Designing a nanobody against a bacterial response regulator

The target is a response regulator, or one domain of it, from a candidate division NC10 bacterium. The site spans helices, strands and loops, and mixes acidic side chains with exposed leucines and a few arginines.

Target sequence: MDARLILVVDRDIAVRQSLIDLLSLEGHEVDGAEDAEAALLLLEQRRYELVIADVRMAGLDGPGLVAALHERFADSPPRVVFLTGQTFDPQYGGFLADLRAPMLMKPLRPGPALELITRVLAE

Starting nanobody: QVQLQESGGGLVQAGGSLRLSCTYSGQTFSIIGIGWFRQAPGKERETVATIWMNSGFTQYADAVKGRFTISRDNAKDTVYLEMNSLKPEDTAVYYCASLIPIGYRDYQLNWGQGTQVTVSS

Predicted starting complex, target first:
Amino acid sequence: MDARLILVVDRDIAVRQSLIDLLSLEGHEVDGAEDAEAALLLLEQRRYELVIADVRMAGLDGPGLVAALHERFADSPPRVVFLTGQTFDPQYGGFLADLRAPMLMKPLRPGPALELITRVLAE
Amino acid sequence: QVQLQESGGGLVQAGGSLRLSCTYSGQTFSIIGIGWFRQAPGKERETVATIWMNSGFTQYADAVKGRFTISRDNAKDTVYLEMNSLKPEDTAVYYCASLIPIGYRDYQLNWGQGTQVTVSS
């Protein structure tokens, strides 16, 4: 069982703390960041294997975060899982579909969330 | 709470140099890293350079490597950005921001007010 370094990015402290608690119980190291700019600072200093990020964020959003990861960490980018509150997001649905990134629906359910994250980390 | 105050911005000719200062005060024990960021008109704010307070580890954006240096003086509670060989494309408002915890392994950025750097050709 390999511990992984995971970064959770969401404005909502309850979402971040839920994922931090859930994934830490599985033996992972998990950091949280309130927005993408804080996340990018952490990414400069630690090698995260997975970023779990809200697709909808003020300032730098999901598309902006992906662009930044590609630009700054292209040689070994982290895997990305997006959090979304809408099945058909009018602003981000096209982006999510085109990227084919794995997604978690809010409100988060521990079982399905763990199953997806474990699958992504195994790939 | 942590307060940040930037200084040292101004107008400079291309090829010139400036040193920005970021003085931090308040509950400074909570700061785990300090970064310089910049925002040009009509562009997204971007990271320029970072320094991790415990280790002294530094990192730079590709566009500024070899030209900019981040450093700190713990006696003065100040982080510096030395900017050499400045180019017109370095023109931006420069912000310092401190990375501080808001819970167990949970972080946010706390921003300064910004200082204008203008590089003329």
């Amino acid at each position: 069982m390999d511990a992984r370094l995971i970064l959770v990015v969401d404005r909502d402290i309850a979402v971040r703390q839920s994922l931090i608690d859930l994934l830490s119980l599985e033996g992972h190291e998990v950091d949280g960041a309130e927005d993408a700019e804080a996340a990018l600072l952490l990414l400069e200093q630690r090698r995260y294997e997975l970023v779990i990020a809200d697709v909808r964020m003020a300032g730098l959003d999901g598309p902006g975060l992906v662009a930044a990861l590609h630009e700054r960490f292209a040689d070994s980018p982290p895997r990305v899982v997006f959090l979304t509150g809408q099945t058909f997001d009018p602003q981000y649905g096209g982006f999510l579909a085109d990227l084919r990134a794995p997604m978690l629906m809010k409100p988060l359910r521990p079982g399905p969330a763990l199953e997806l994250i474990t699958r992504v980390l195994a790939e | 709470q942590v307060q940040l105050q930037e200084s040292g911005g101004g107008l400079v000719q291309a090829g010139g140099s400036l040193r920005l200062s970021c003085t931090y005060s308040g509950q400074t024990f909570s700061i785990i890293g300090i970064g310089w960021f910049r925002q040009a008109p009509g562009k997204e704010r971007e990271t320029v350079a970072t320094i991790w307070m415990n280790s002294g580890f530094t990192q730079y954006a590709d566009a500024v490597k070899g030209r900019f240096t981040i450093s700190r003086d713990n006696a003065k509670d100040t982080v510096y950005l030395e900017m050499n060989s400045l180019k017109p494309e370095d023109t931006a408002v420069y912000y310092c921001a401190s990375l501080i915890p808001i819970g167990y392994r949970d972080y946010q950025l706390n921003w300064g007010q910004g200082t204008q750097v203008t590089v003329s050709s």

Numbering runs sequentially along each chain, not by an antibody scheme. All structures and outcomes here are computational predictions, not experimental measurements.

At the start, the nanobody's CDR3 lies along target residues 29 to 34 and reaches the helices bearing R16 and L41, while CDR2 meets target L41, E44 and Q45. Each round alters the baseline, the best design so far, and is compared with it.

What does I to Q at position 102, in CDR3, do? The ranking is about the same, so the baseline stays. Isoleucine only grazes target R16, whereas glutamine hydrogen bonds to it, but that bond brings no clear gain here.

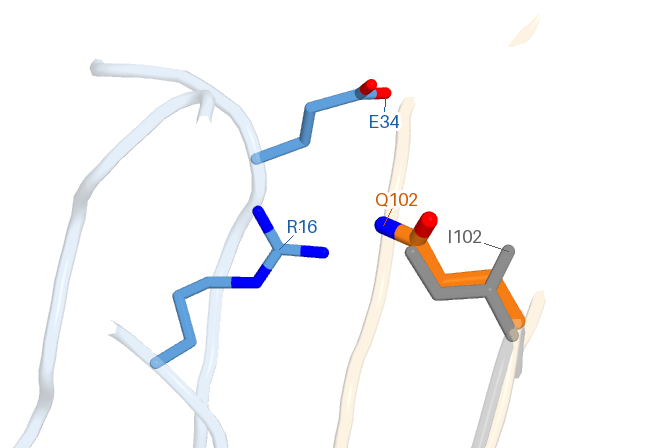
I to Q at position 102 with target R16 and E34, showing the old side chain in gray, the new in orange and target residues in blue. Here and below, any dashes link polar atoms that lie close in one sampled model; a bond that most other predictions lack is treated as absent in the text.

How about Y to R at position 104, also in CDR3? It ranks worse and is dropped. The tyrosine merely brushes target Q17 and I20, yet the arginine variant has no reliable pose. Such light contacts do not explain the loss.

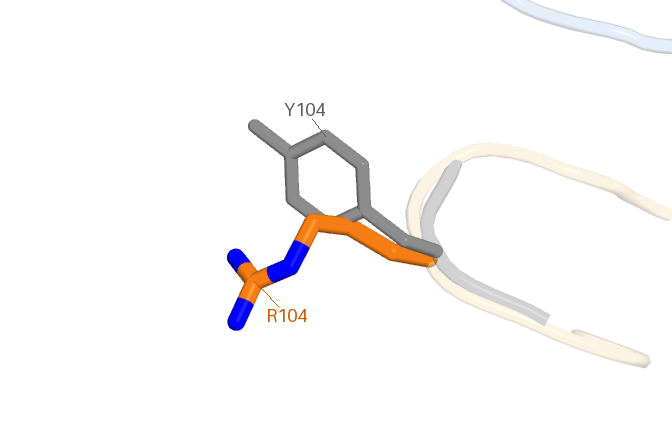
Y to R at position 104, with no target residue near enough to draw.

What happens with W to Y at position 52 and N to R at position 54 in CDR2, plus D to N at position 106 in CDR3? The calculation favors the trio, which becomes the baseline. Tryptophan rested on target Q45; tyrosine keeps that contact, lies against target E44, and hydrogen bonds to E44 and the L41 backbone. Neither residue at 54 touches the target steadily. At 106, aspartate had a salt bridge to target R16, a hydrogen bond to Q17 and packing on R16, I20 and G32, while asparagine just hydrogen bonds to R16. Binder R105 also gains packing on target E29. This round alone cannot apportion the credit.

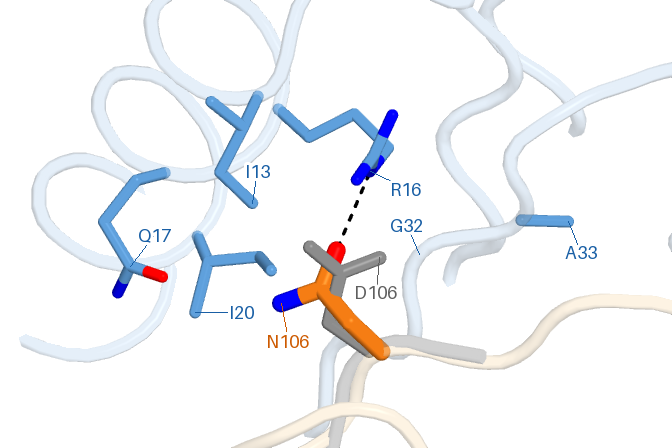
D to N at position 106 with target I13, R16, Q17, I20, G32 and A33.

What of Q to A at position 59, in CDR2? This ranks worse and is discarded. Glutamine lies against target E44, which alanine hardly reaches, so the lost packing is a likely cause.

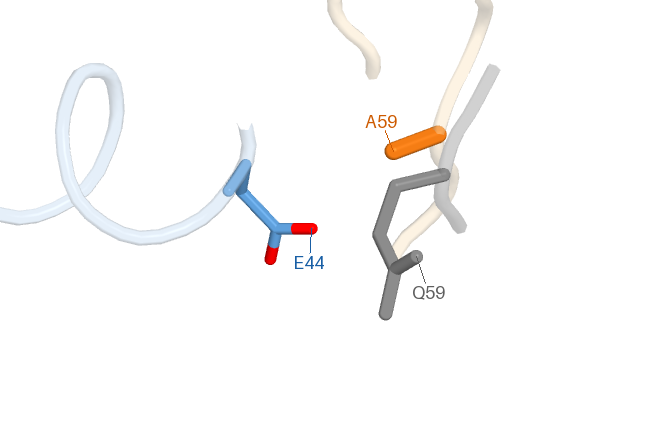
Q to A at position 59 with target E44.

How do T to S at position 50, R to Y at position 105 and Y to Q at position 107 fare together? They rank far worse, yielding no dependable pose, and are dropped. In the baseline, CDR2's T50 touches target L41 and hydrogen bonds to E44. In CDR3, R105 forms salt bridges with target E29 and D31, Y107 rests on D31 and L42, and both bond backbone to backbone with G32. Losing charge pairing or packing could each matter, but neither is isolated.

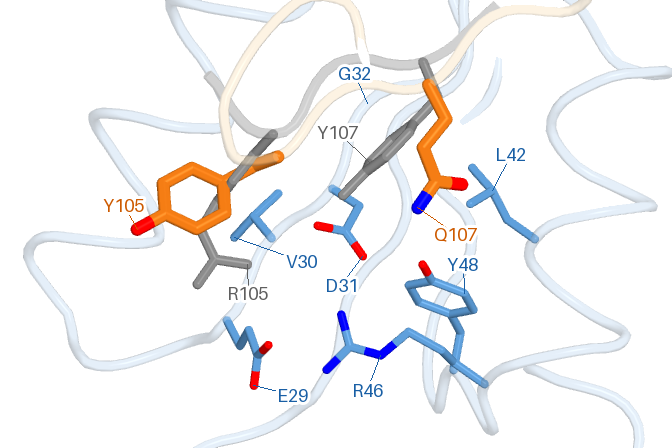
R to Y at position 105 and Y to Q at position 107, laid onto the earlier pose, with target E29, V30, D31, G32, L42, R46 and Y48.

What about reverting N to D at position 106? The calculation is essentially indifferent, and asparagine stays. Aspartate restores the salt bridge to target R16 and packs on R16 and G32, while binder T47 loses a hydrogen bond to target R72. Charge seems optional here, which suggests that the trio's gain came from CDR2, plausibly from Y52.

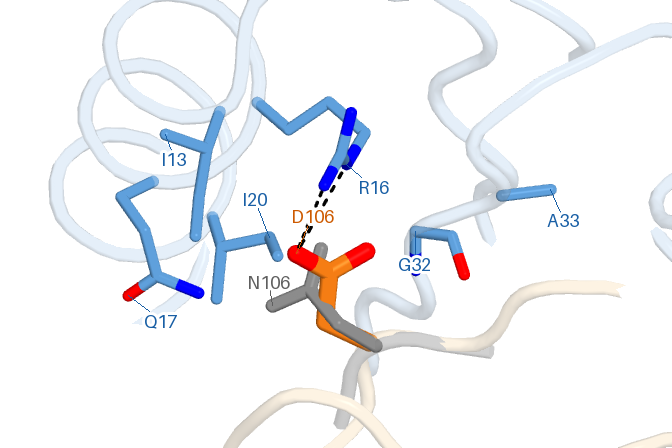
N to D at position 106 with target I13, R16, Q17, I20, G32 and A33.

Where does L to F at position 99, in CDR3, lead? To a far worse ranking, so leucine stays. It nestles against target A38, L41 and L42, whereas phenylalanine gives no trustworthy pose. The ring is hydrophobic too, but may be too bulky for this patch.

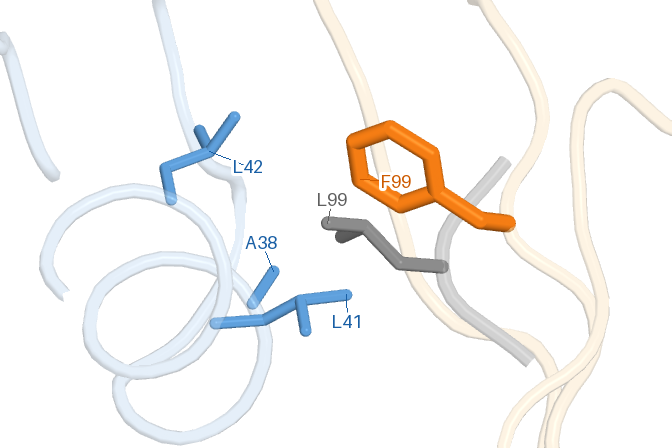
L to F at position 99 with target A38, L41 and L42.

And L to Q at position 99? It is strongly disfavored and discarded, again without a reliable pose. Glutamine is close to leucine in size but would bring a polar amide to the same nonpolar patch. Together, the two substitutions suggest that both shape and hydrophobicity count.

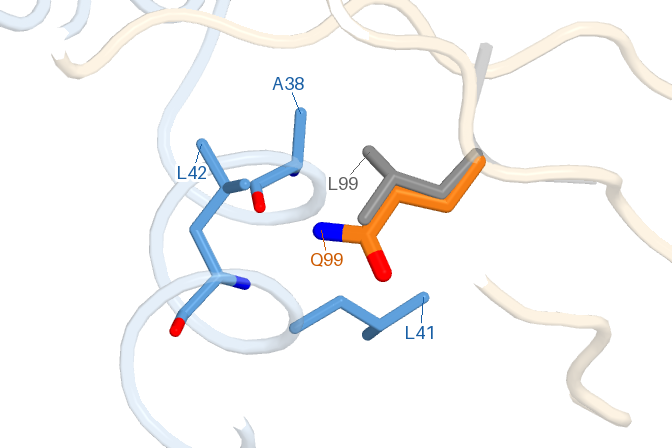
L to Q at position 99, laid onto the earlier pose, with target A38, L41 and L42.

What follows from Y to I at position 52, N to V at position 106 and Q to N at position 108? The set ranks far worse and is dropped, its placement uncertain. Isoleucine and valine side chains cannot supply the hydrogen bonds to target L41, E44 and R16, and asparagine shortens a CDR3 residue that rests on target E34. Any of these could contribute.

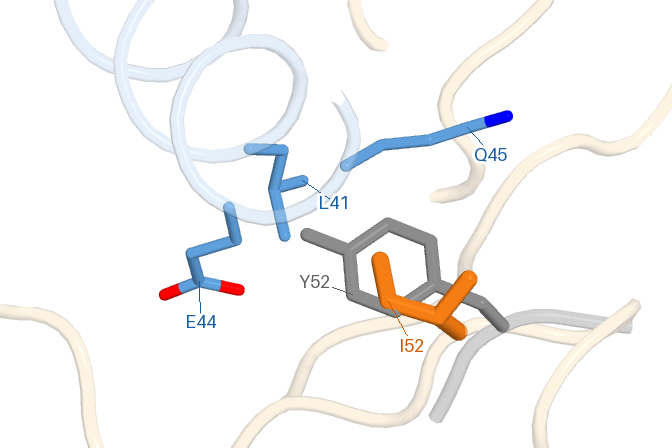
Y to I at position 52 with target L41, E44 and Q45.

What does I to Q at position 102 do on the present baseline? It ranks better and is carried forward. Where isoleucine skims target R16, glutamine now hydrogen bonds to both R16 and E34. An amide can accept from arginine and donate to glutamate, and this bridge, absent in the first round, may explain the different outcome.

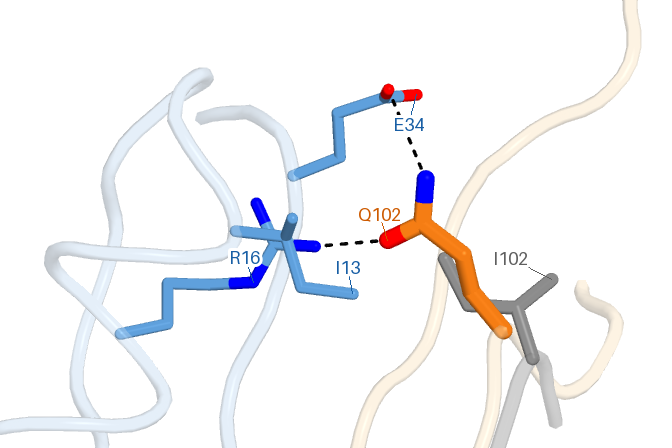
I to Q at position 102 with target I13, R16 and E34.

How does Q to K at position 108 fare? The calculation disfavors it, and glutamine stays. Both side chains lie against target E34, and lysine forms no modelled salt bridge despite its opposite charge. The contacts leave the decline unexplained.

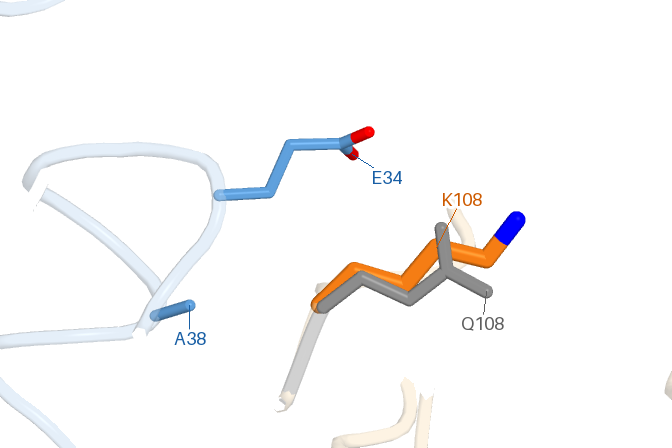
Q to K at position 108 with target E34 and A38.

What about Q to A at position 59, now with Q102 in place? It ranks far worse and is set aside. Packing on target E44 again dwindles to a graze, though that does not show why the penalty is larger this time.

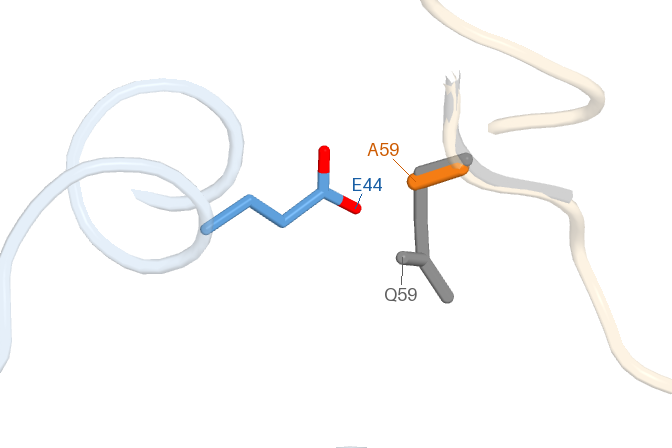
Q to A at position 59 with target E44.

What comes of I to Y at position 32, Y to W at position 52 and L to Q at position 109? The combination is strongly disfavored and dropped, with no dependable pose. CDR1's I32 only brushes target Q45, Y52 hydrogen bonds to target L41 and E44, and CDR3's L109 rests on target E37 and A38. The starting design accommodated tryptophan at 52, so that reversion alone seems an unlikely explanation.

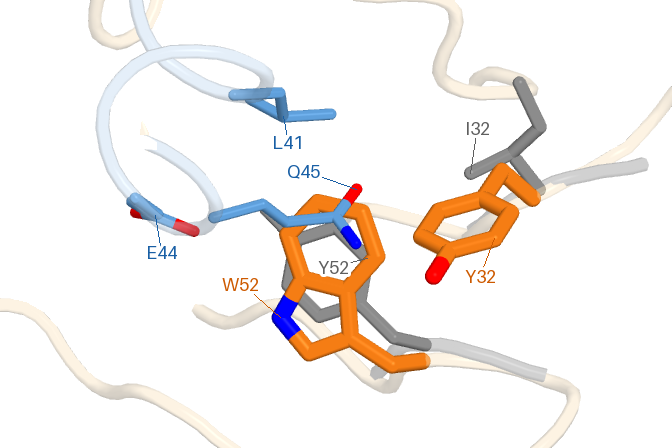
Y to W at position 52 and I to Y at position 32, laid onto the earlier pose, with target L41, E44 and Q45.

What does L to H at position 109 do by itself? It ranks far worse, so leucine remains. Histidine leaves no reliable pose, perhaps because a polar ring cannot reproduce leucine's fit against target A38 and the carbon stem of E37.

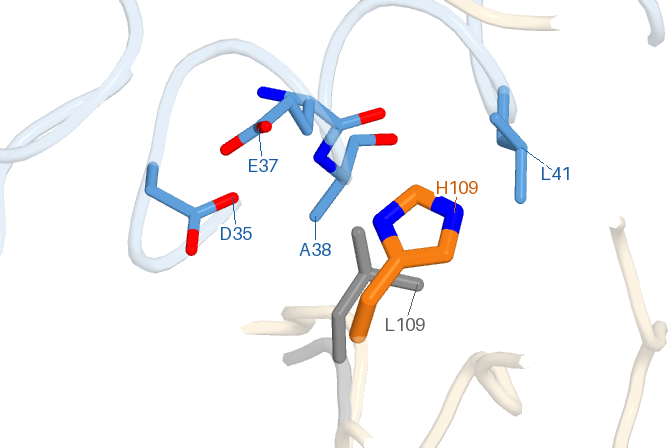
L to H at position 109, laid onto the earlier pose, with target D35, E37, A38 and L41.

How about N to S at position 106, Y to K at position 107 and L to D at position 109? This variant ranks far worse, cannot be placed with confidence, and is discarded. Baseline N106 hydrogen bonds to target R16 and Q17, which serine may not reach. Lysine removes the ring resting on target L42, and aspartate would put negative charge beside target E37. Their shares cannot be separated.

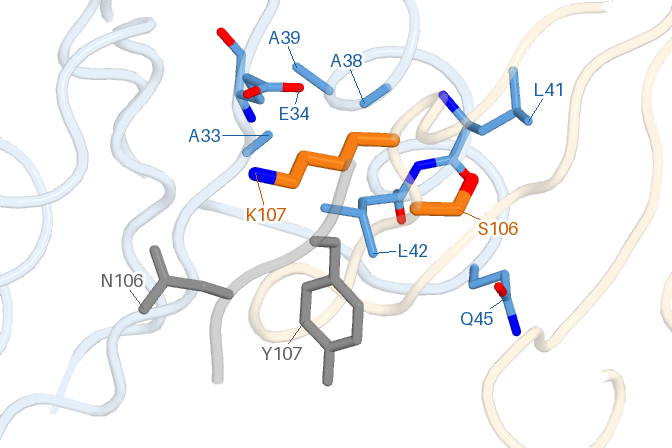
Y to K at position 107 and N to S at position 106, laid onto the earlier pose, with target A33, E34, A38, A39, L41, L42 and Q45.

What happens with Y to D at position 52, Y to I at position 107 and L to H at position 109? The calculation strongly disfavors them, finding no convincing pose, and the baseline stands. Aspartate would face acidic target E44, and isoleucine replaces the ring lying on target D31 and L42. Since H109 already ranks far worse alone, little can be concluded about the other two.

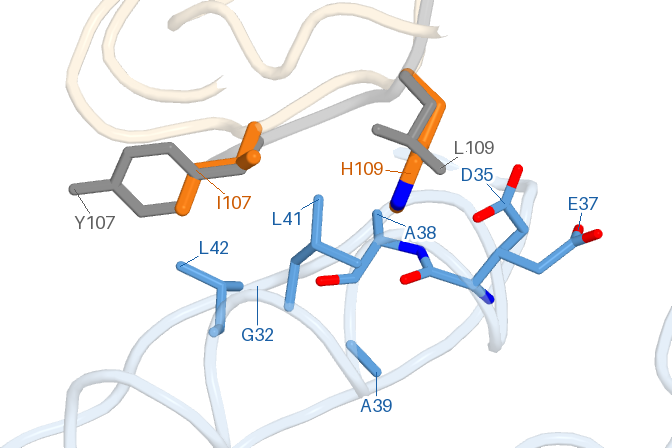
Y to I at position 107 and L to H at position 109, laid onto the earlier pose, with target G32, D35, E37, A38, A39, L41 and L42.

And Q to H at position 59? It ranks far worse and is dropped. Glutamine's packing on target E44 gives way to an uncertain pose. With alanine also disfavored, the position seems to need glutamine's reach and flexibility.

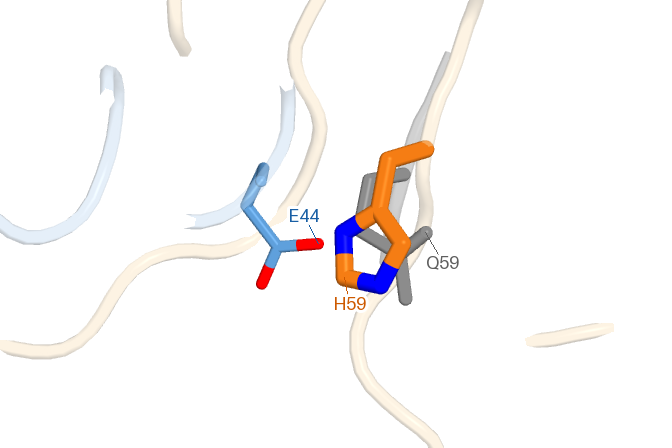
Q to H at position 59 with target E44.

The best design overall carries Y52, R54, Q102 and N106. It ranks far better than the start, and its predicted interface is moderately confident.

Final nanobody: QVQLQESGGGLVQAGGSLRLSCTYSGQTFSIIGIGWFRQAPGKERETVATIYMRSGFTQYADAVKGRFTISRDNAKDTVYLEMNSLKPEDTAVYYCASLIPQGYRNYQLNWGQGTQVTVSS

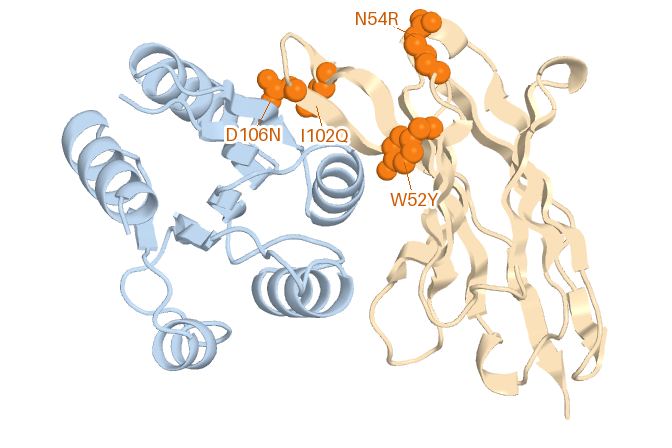
The final complex, with the target in pale blue, the binder in pale orange and side chains that differ from the start as orange spheres.

What, then, does this target want? The predictions favor leucine at binder position 99 against target A38, L41 and L42, and leucine at 109 against target E37 and A38. They favor glutamine at 59 against target E44, at 108 against E34, and at 102 where it can bridge R16 and E34. Position 106 takes asparagine or aspartate facing target R16.

Other preferences are less certain because they were never isolated: a hydrogen-bonding tyrosine at 52, threonine at 50, arginine at 105 for target E29 and D31, and tyrosine at 107 for target D31 and L42. The untested binder framework adds F37 on target L41, and R45 and W111 on target E37.

The calculation argues against aromatic or polar replacements at 99, histidine at 109, alanine or histidine at 59, arginine at 104 and lysine at 108. Although the site is acidic, the predictions favor fitted packing and well-placed hydrogen bonds over simply adding positive charge.